# Substitutions in a nanobody designed against a Bradyrhizobium transcriptional regulator

## The starting design

The starting design is a nanobody (VHH) modelled with all three CDR loops against a helix-turn-helix transcriptional regulator from Bradyrhizobium. Residues are numbered sequentially along each chain, not by an antibody scheme.

Target sequence: MPPPPYMVNGSQIRAARAWLKLSREDLSRDSHVAVRTITTIESGQSVSPRTLADLERALRARGIDFIFENGQPTGIRGPAE

Starting nanobody: QVQLVETGGGLVQTGGSLRLSCKASGRTSRIATTGWFRQAPGKERDFVAKIIDVLGLTTYADSVKGRFTISRDNASNMVYLLMNNLKPEDTAVYYCAASEFARFDKVDPSVYTYWGQGTQVTVSS

Folding the sequences together gives this model.
């Protein structure tokens, strides 16, 4: 049985958005997640796993790598340009 | 390829101040984290401070908190280490290091890909 996928966290999403120079409105458009919901996760509050997956998918499409160690979110790497 | 060059080292009296500079050149858009490390004779390379560029998030070793400040000038690709209230135990070769990863948790030297050649800081009694 494969292990469950690791979930991104708000710190990773905020860092990824900053790296890509995206507003929350830009990310909302790409991910189809409401701006208020993006604000919620970036402040450290919980949202559904589906919402996190939508945000992750949109950010990965822009070249973000999400880094996990022992199942814990520990960082990101973005595109170098 | 990223090149890092440290400047600003020297001899200073106990209680004094120095500002170290790290100039990055080459493919600097690959840099996500810049850090300072130091190595005294016969000791391992120790973490001093780091900054995650995109967040401006700083982390300090306990031994330097309140005395050292790391900062970054995005326009010039310069990272600075302002060292106040220097003590003889701060004597070391100081190294600038850079990573392509924005890591929130790790201060270990192995995470850093690029290294400068170091600048000597000597704090006299």
């Amino acid at each position: 049985m494969p292990p469950p996928p690791y979930m991104v966290n708000g710190s990773q999403i905020r860092a990824a958005r900053a790296w890509l120079k995206l507003s929350r409105e830009d990310l909302s458009r790409d991910s189809h997640v409401a701006v208020r919901t993006i604000t919620t996760i970036e402040s450290g509050q919980s949202v559904s796993p589906r919402t996190l997956a939508d945000l992750e998918r949109a950010l990965r499409a822009r070249g973000i790598d999400f880094i996990f160690e022992n199942g814990q979110p520990t960082g990101i790497r973005g595109p170098a340009e | 390829q990223v090149q890092l060059v440290e400047t600003g080292g020297g001899l200073v009296q106990t209680g004094g101040s120095l500002r170290l500079s790290c100039k990055a050149s080459g493919r600097t858009s690959r840099i996500a984290t810049t850090g300072w490390f130091r190595q005294a004779p016969g000791k391992e390379r120790d973490f001093v401070a780091k900054i995650i560029d995109v967040l401006g998030l700083t982390t300090y070793a306990d031994s330097v908190k309140g005395r050292f400040t790391i900062s970054r000038d995005n326009a010039s690709n310069m990272v600075y280490l302002l060292m106040n209230n220097l003590k003889p135990e701060d004597t070391a070769v100081y190294y600038c290091a850079a990573s392509e990863f924005a890591r929130f948790d790790k201060v270990d030297p192995s995470v850093y890909t690029y290294w400068g050649q170091g600048t000597q800081v000597t704090v006299s009694s």

All structures and outcomes here are computed rather than measured, and real binding may differ.

CDR3 lies along the target's strands, where the binder's A102 and F104 form backbone hydrogen bonds with target I76 and T74. F104 also reaches helical target residues S11, Q12 and A15, while the binder's F101 and R103 rest on target I67. Salt bridges join binder E100 to target R77, and binder R103 and K106 to target E69, which also lies near the like-charged binder D105.

From CDR1 and CDR2, A32 and V54 lean on target W19, L55 covers target R14 and A15, and S29 hydrogen-bonds to the backbone of target A80. Each trial alters the current lead, the best design so far, and is compared with it.

## Trial 1: R to Y at position 103 and K to R at position 106

Together these CDR3 substitutions are predicted to strengthen binding, and both are kept. Y103 gives up the salt bridge to target E69 but stays against target I67 and adds contact with T74, while R106 maintains its own bridge to E69. An aromatic ring may suit this strand surface, though neither substitution can be credited alone.

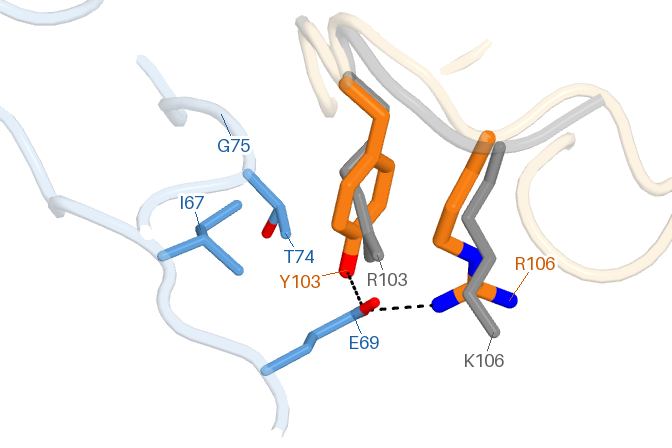
R to Y at 103 and K to R at 106 near target I67, E69 and T74, with old side chains gray, new ones orange and target residues blue. These views use one predicted model apiece and draw its polar contacts as dashes; the text follows the consensus of the predictions, so the two can differ.

## Trial 2: F to V at position 101

The valine variant outperforms in silico and becomes the current lead. This CDR3 residue still lies against target R77 but no longer reaches I67. Lost contact does not itself explain a gain; perhaps a compact side chain sits more easily beside the strand.

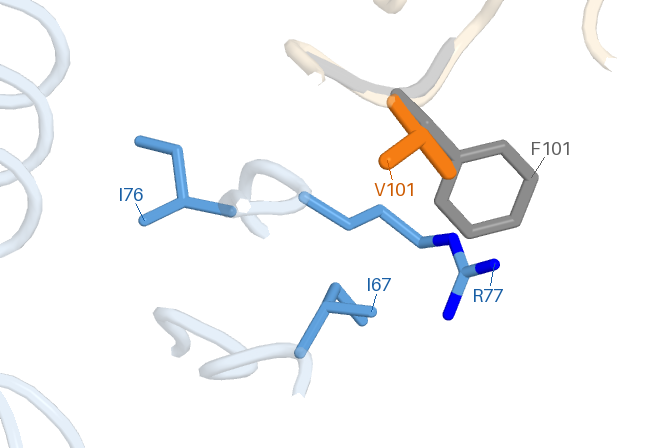
F to V at 101, with target I67, I76 and R77.

## Trial 3: Y to H at position 103 and R to E at position 106

By the model, this design is far less likely to bind. In the current lead, Y103 contacts target I67 and T74 and is now modelled with a hydrogen bond to E69, whereas histidine only grazes T74. E106 replaces a salt bridge with a negative charge beside target E69, so both substitutions plausibly contribute.

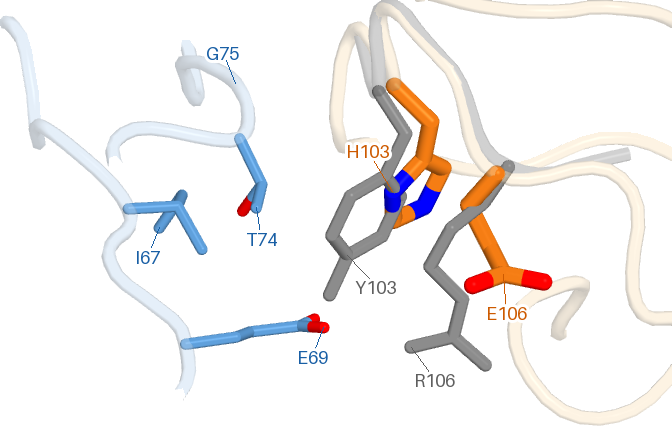
Y to H at 103 and R to E at 106, with target I67, E69 and T74.

## Trial 4: Y to F at position 112

Predicted binding is essentially unchanged, and Y112 stays. Neither ring makes lasting contact with the target from this CDR3 position, so removing the hydroxyl probably matters little to the interface.

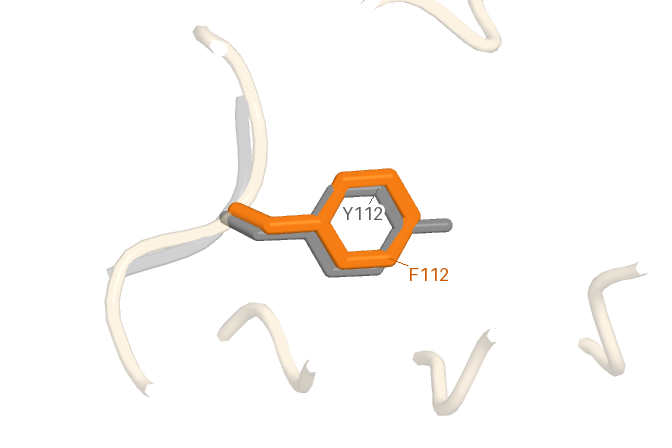
Y to F at 112, with no target residue close enough to draw.

## Trial 5: R to W at position 30 and V to I at position 101

The pair underperforms in silico and is set aside. In CDR1, R30 hydrogen-bonds to the backbone of target P79, despite lying near the positive R77, while tryptophan finds no stable contact. I101 meets target R77 just as valine does, leaving the lost hydrogen bond as one possible cause.

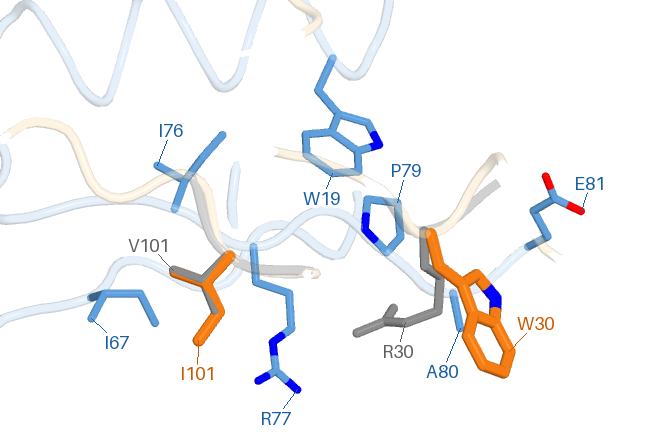
R to W at 30 and V to I at 101, with target W19, R77 and P79.

## Trial 6: R to W at position 30 and E to Q at position 100

These substitutions are predicted to weaken binding. W30 again loses the bond to target P79 and merely brushes W19. Q100 settles against target R77, which E100 only skims in the current lead, but lacks a complementary charge. Tryptophan is common to this trial and the previous one, although neither isolates it.

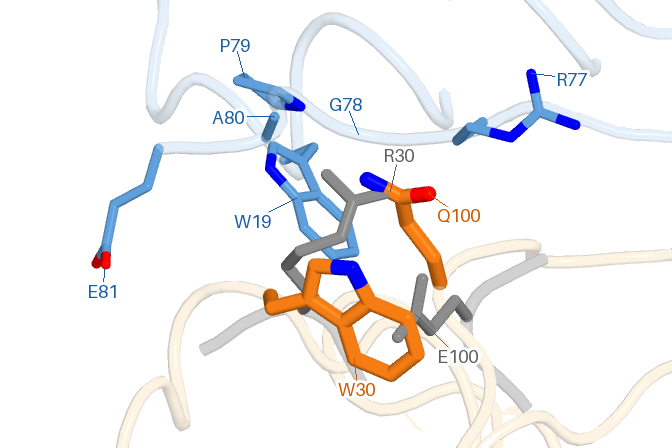
R to W at 30 and E to Q at 100, with target W19, R77 and P79.

## Trial 7: R to S at position 106

Serine makes the design less likely to bind, by the model. The salt bridge to target E69 disappears, and binder Y103 also slips off target I67. A long, positive side chain appears valuable here.

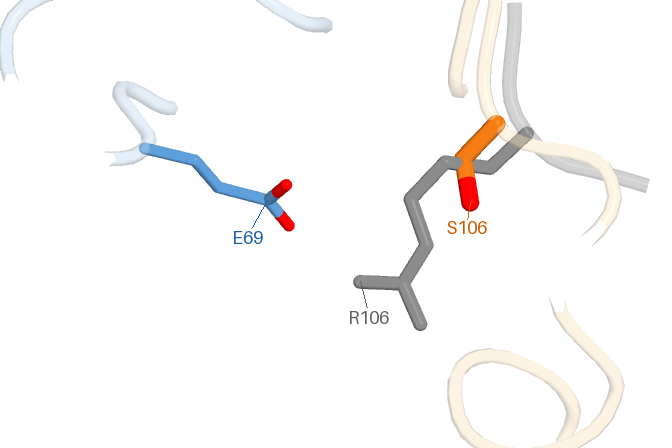
R to S at 106, with target E69.

## Trial 8: S to H at position 29 and V to S at position 111

This combination outperforms the current lead in silico and replaces it. In CDR1, S29 only grazes target W19 and E81, whereas H29 rests against E81 and hydrogen-bonds to it. Position 111 in CDR3 has no lasting contact either way, and binder Y103 leaves target I67. Histidine is the likelier contributor, but it is not tested alone.

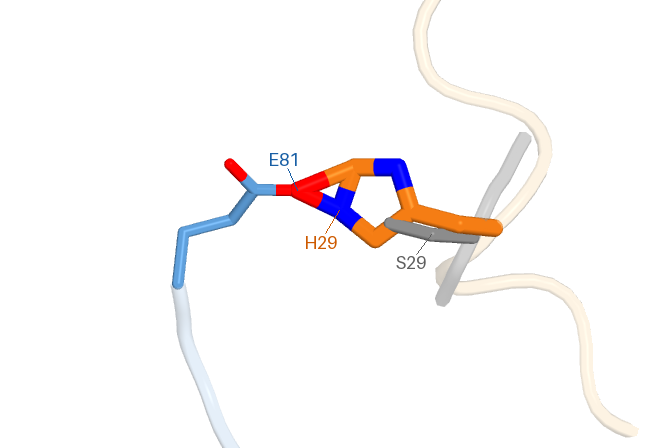
S to H at 29, with target E81.

## Trial 9: D to W at position 53 and F to L at position 104

Binding is predicted to weaken. Position 53 in CDR2 stays clear of the target. L104 keeps the backbone bond to target T74 but loses packing against A15 and T74, suggesting that leucine fills the space between helix and strand less fully. Elsewhere, binder L55 loses target R14, while binder R30 gains contact with R77.

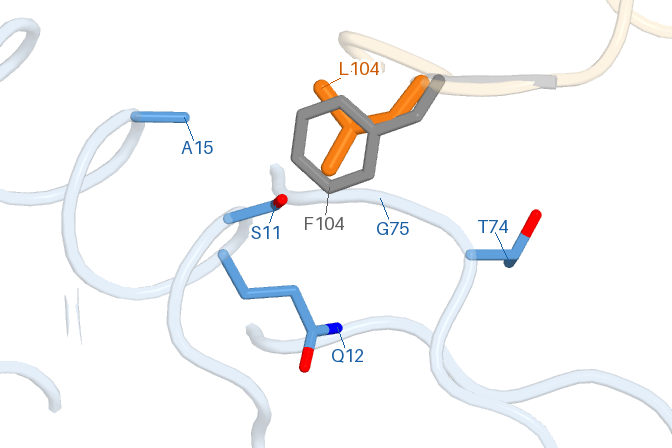
F to L at 104, with target S11, Q12, A15, T74 and G75.

## Trial 10: R to K at position 27 and V to E at position 54

The design underperforms by a wide margin in silico. Neither residue at CDR1 position 27 holds a steady contact. E54 keeps target W19 and gains a salt bridge to K21, but loses A18, and binder L55 loses target R14. The new ion pair may not repay the cost of placing a charge on a hydrophobic helical patch.

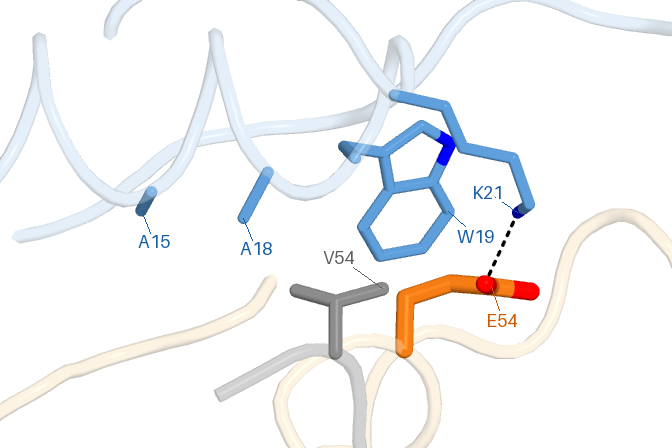
V to E at 54, with target A18, W19 and K21.

## Trial 11: L to Y at position 55 and Y to K at position 103

The model makes this variant much less likely to bind. Y55 covers target R14 and A15 as leucine does. The clearer change is at 103, where lysine trades contact with target T74 for a salt bridge to E69, though the pairing leaves the cause uncertain.

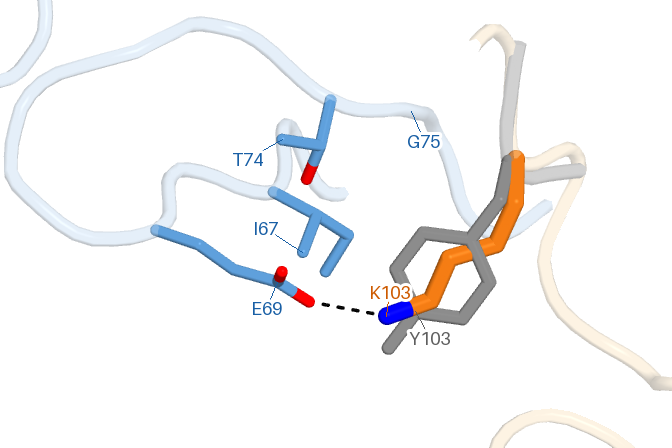
Y to K at 103, with target E69 and T74.

## Trial 12: A to W at position 102 and F to I at position 104

Predicted binding weakens sharply, although both backbone bonds survive. W102 adds packing against target S11, A15 and I76, but I104 loses Q12, A15 and G75. Binder V54 and L55 also lose target A18 and R14, respectively. Tryptophan apparently cannot make up for the missing phenylalanine and may disturb CDR2.

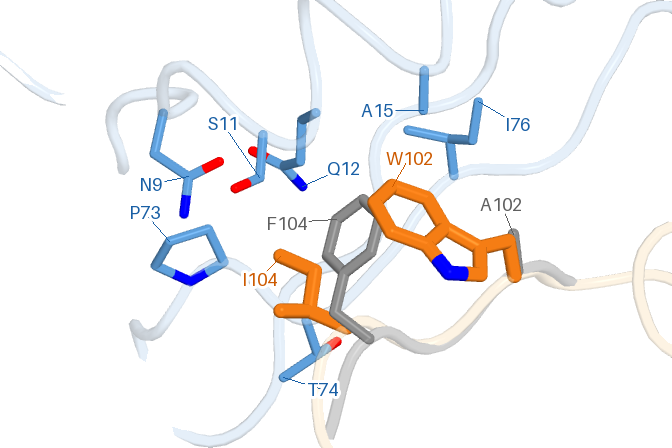
A to W at 102 and F to I at 104, with target S11, Q12, A15, T74 and I76.

## Trial 13: L to T at position 55 and Y to K at position 103

This pair underperforms heavily in silico. The shorter T55 retains target A15 but not R14. K103 again exchanges target T74 for a bridge to E69, and binder V101 loses target R77. Suspicion falls on the recurring lysine, though threonine may add to the loss.

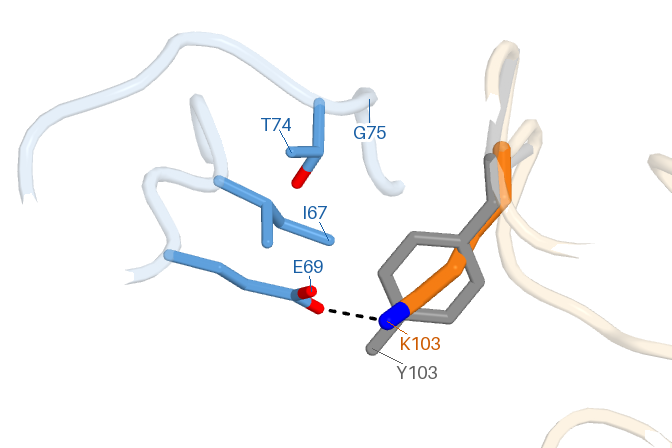
Y to K at 103, with target I67, E69 and T74.

## Trial 14: I to P at position 31 and R to Q at position 106

The variant is less likely to bind, by the model. Proline removes a faint CDR1 contact with target W19, while binder L55 gains target A18. Q106 hydrogen-bonds to target E69 in place of the salt bridge, so the loss fits a preference for positive charge, although proline could also strain its loop.

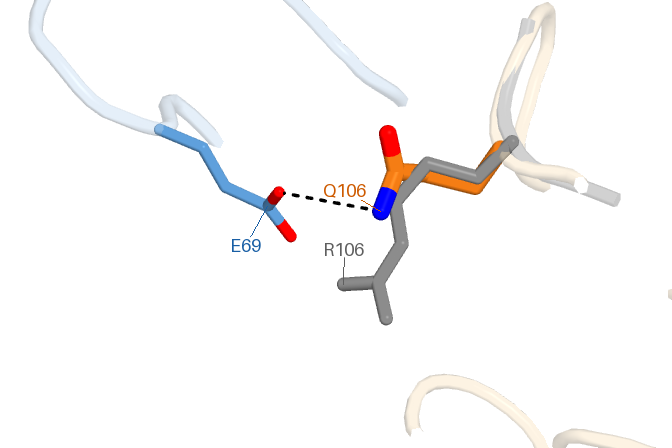
R to Q at 106, with target E69.

## Trial 15: R to V at position 30 and D to L at position 53

The two substitutions are predicted to strengthen binding and are carried forward. R30 rests on target A80 in the current lead, whereas V30 only brushes W19, P79 and A80; position 53 remains out of contact. Binder R27 and H29 gain hydrogen bonds to the backbone of target A80, and binder E100 regains its bridge to R77. A small neutral residue at 30, unlike bulky tryptophan, may let these neighbours settle, but L53 could contribute too.

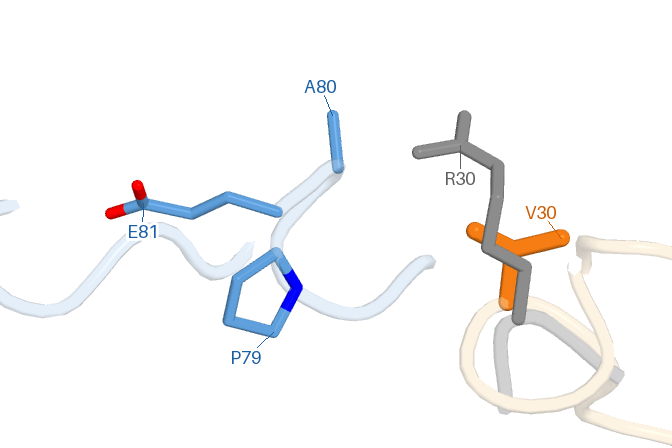
R to V at 30, with target P79, A80 and E81.

## Trial 16: Y to K at position 103

Alone, lysine is predicted to weaken binding greatly. A salt bridge to target E69 replaces tyrosine's hydrogen bond to that residue and its packing on T74. The ring and hydroxyl seem to offer more than another charge, and this substitution could account for much of the loss in trials 11 and 13.

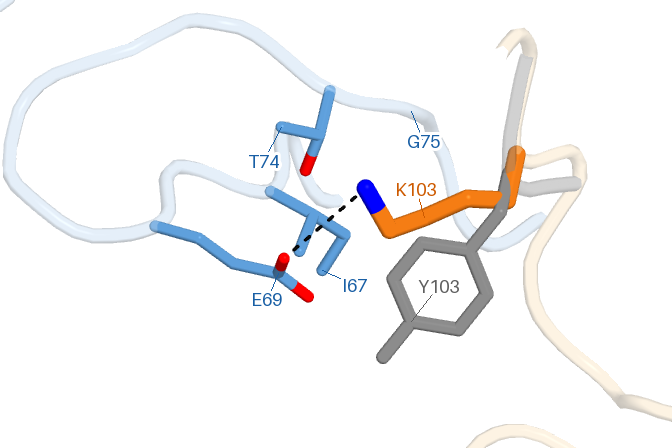
Y to K at 103, with target E69, T74 and G75.

## Trial 17: F to I at position 104

Isoleucine falls far short of the current lead in silico. It preserves the backbone bond to target T74 and contact with S11, but loses packing against Q12, A15, T74 and G75. Binder V101 picks up target G75 without rescuing the design. As with leucine, an aliphatic side chain seems unable to span helix and strand as the ring does.

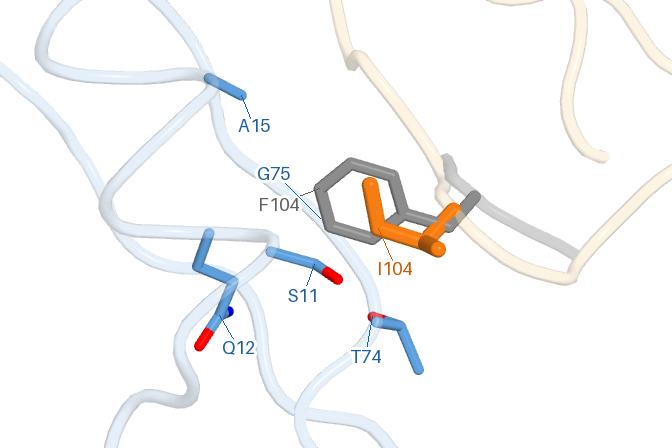
F to I at 104, with target S11, Q12, A15, T74 and G75.

## Trial 18: H to S at position 29 and V to Y at position 101

By the model, binding becomes far less likely. S29 keeps the bond to the backbone of target A80. Y101 adds target I67 to its R77 contact, and binder Y103 also moves onto I67 while losing its hydrogen bond to target E69. Echoing trial 2, a ring at 101 may crowd this region, though losing histidine may also matter.

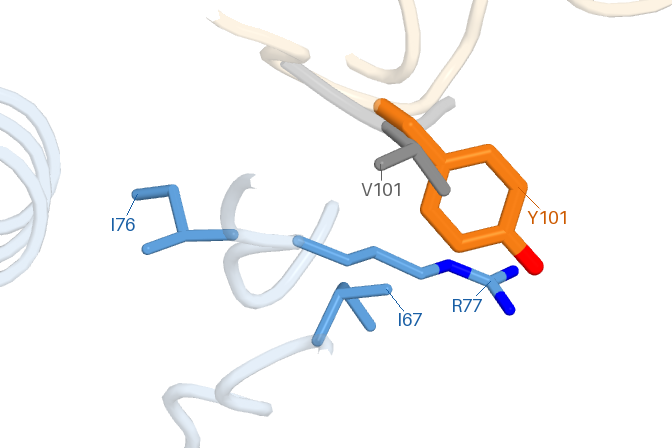
V to Y at 101, with target I67, I76 and R77.

## The final design

The best design comes from trial 15. It carries H29, V30, L53, V101, Y103, R106 and S111, far outperforms the starting design in silico, and has a confidently predicted interface.

Final nanobody: QVQLVETGGGLVQTGGSLRLSCKASGRTHVIATTGWFRQAPGKERDFVAKIILVLGLTTYADSVKGRFTISRDNASNMVYLLMNNLKPEDTAVYYCAASEVAYFDRVDPSSYTYWGQGTQVTVSS

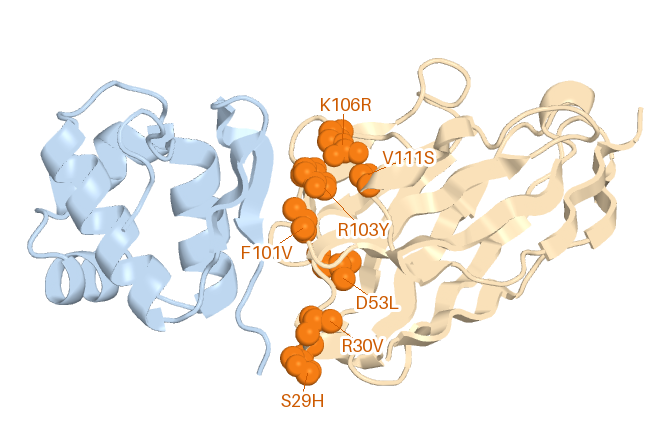
The final complex, with the target pale blue, the binder pale orange and side chains that differ from the start as orange spheres.

## What the target wants from a binder

The predictions favor a CDR3 whose backbone pairs with target I76 and T74 through positions 102 and 104. Single substitutions support phenylalanine at 104 to span helix and strand, tyrosine at 103 to meet target T74 and E69, arginine at 106 to pair with E69, and compact valine at 101 against target R77.

Paired substitutions give more tentative support to hydrophobic V54 and L55 on the target's helical patch from R14 to W19, acidic E100 opposite target R77, and H29 with a small neutral residue at 30 beside the target's terminal loop.

The predictions disfavor lysine at 103, aliphatic replacements at 104, neutral or acidic residues at 106 and, less certainly, bulk at 30 or 101 and a negative charge at 54. A new salt bridge is not expected to help when it displaces well-fitted packing.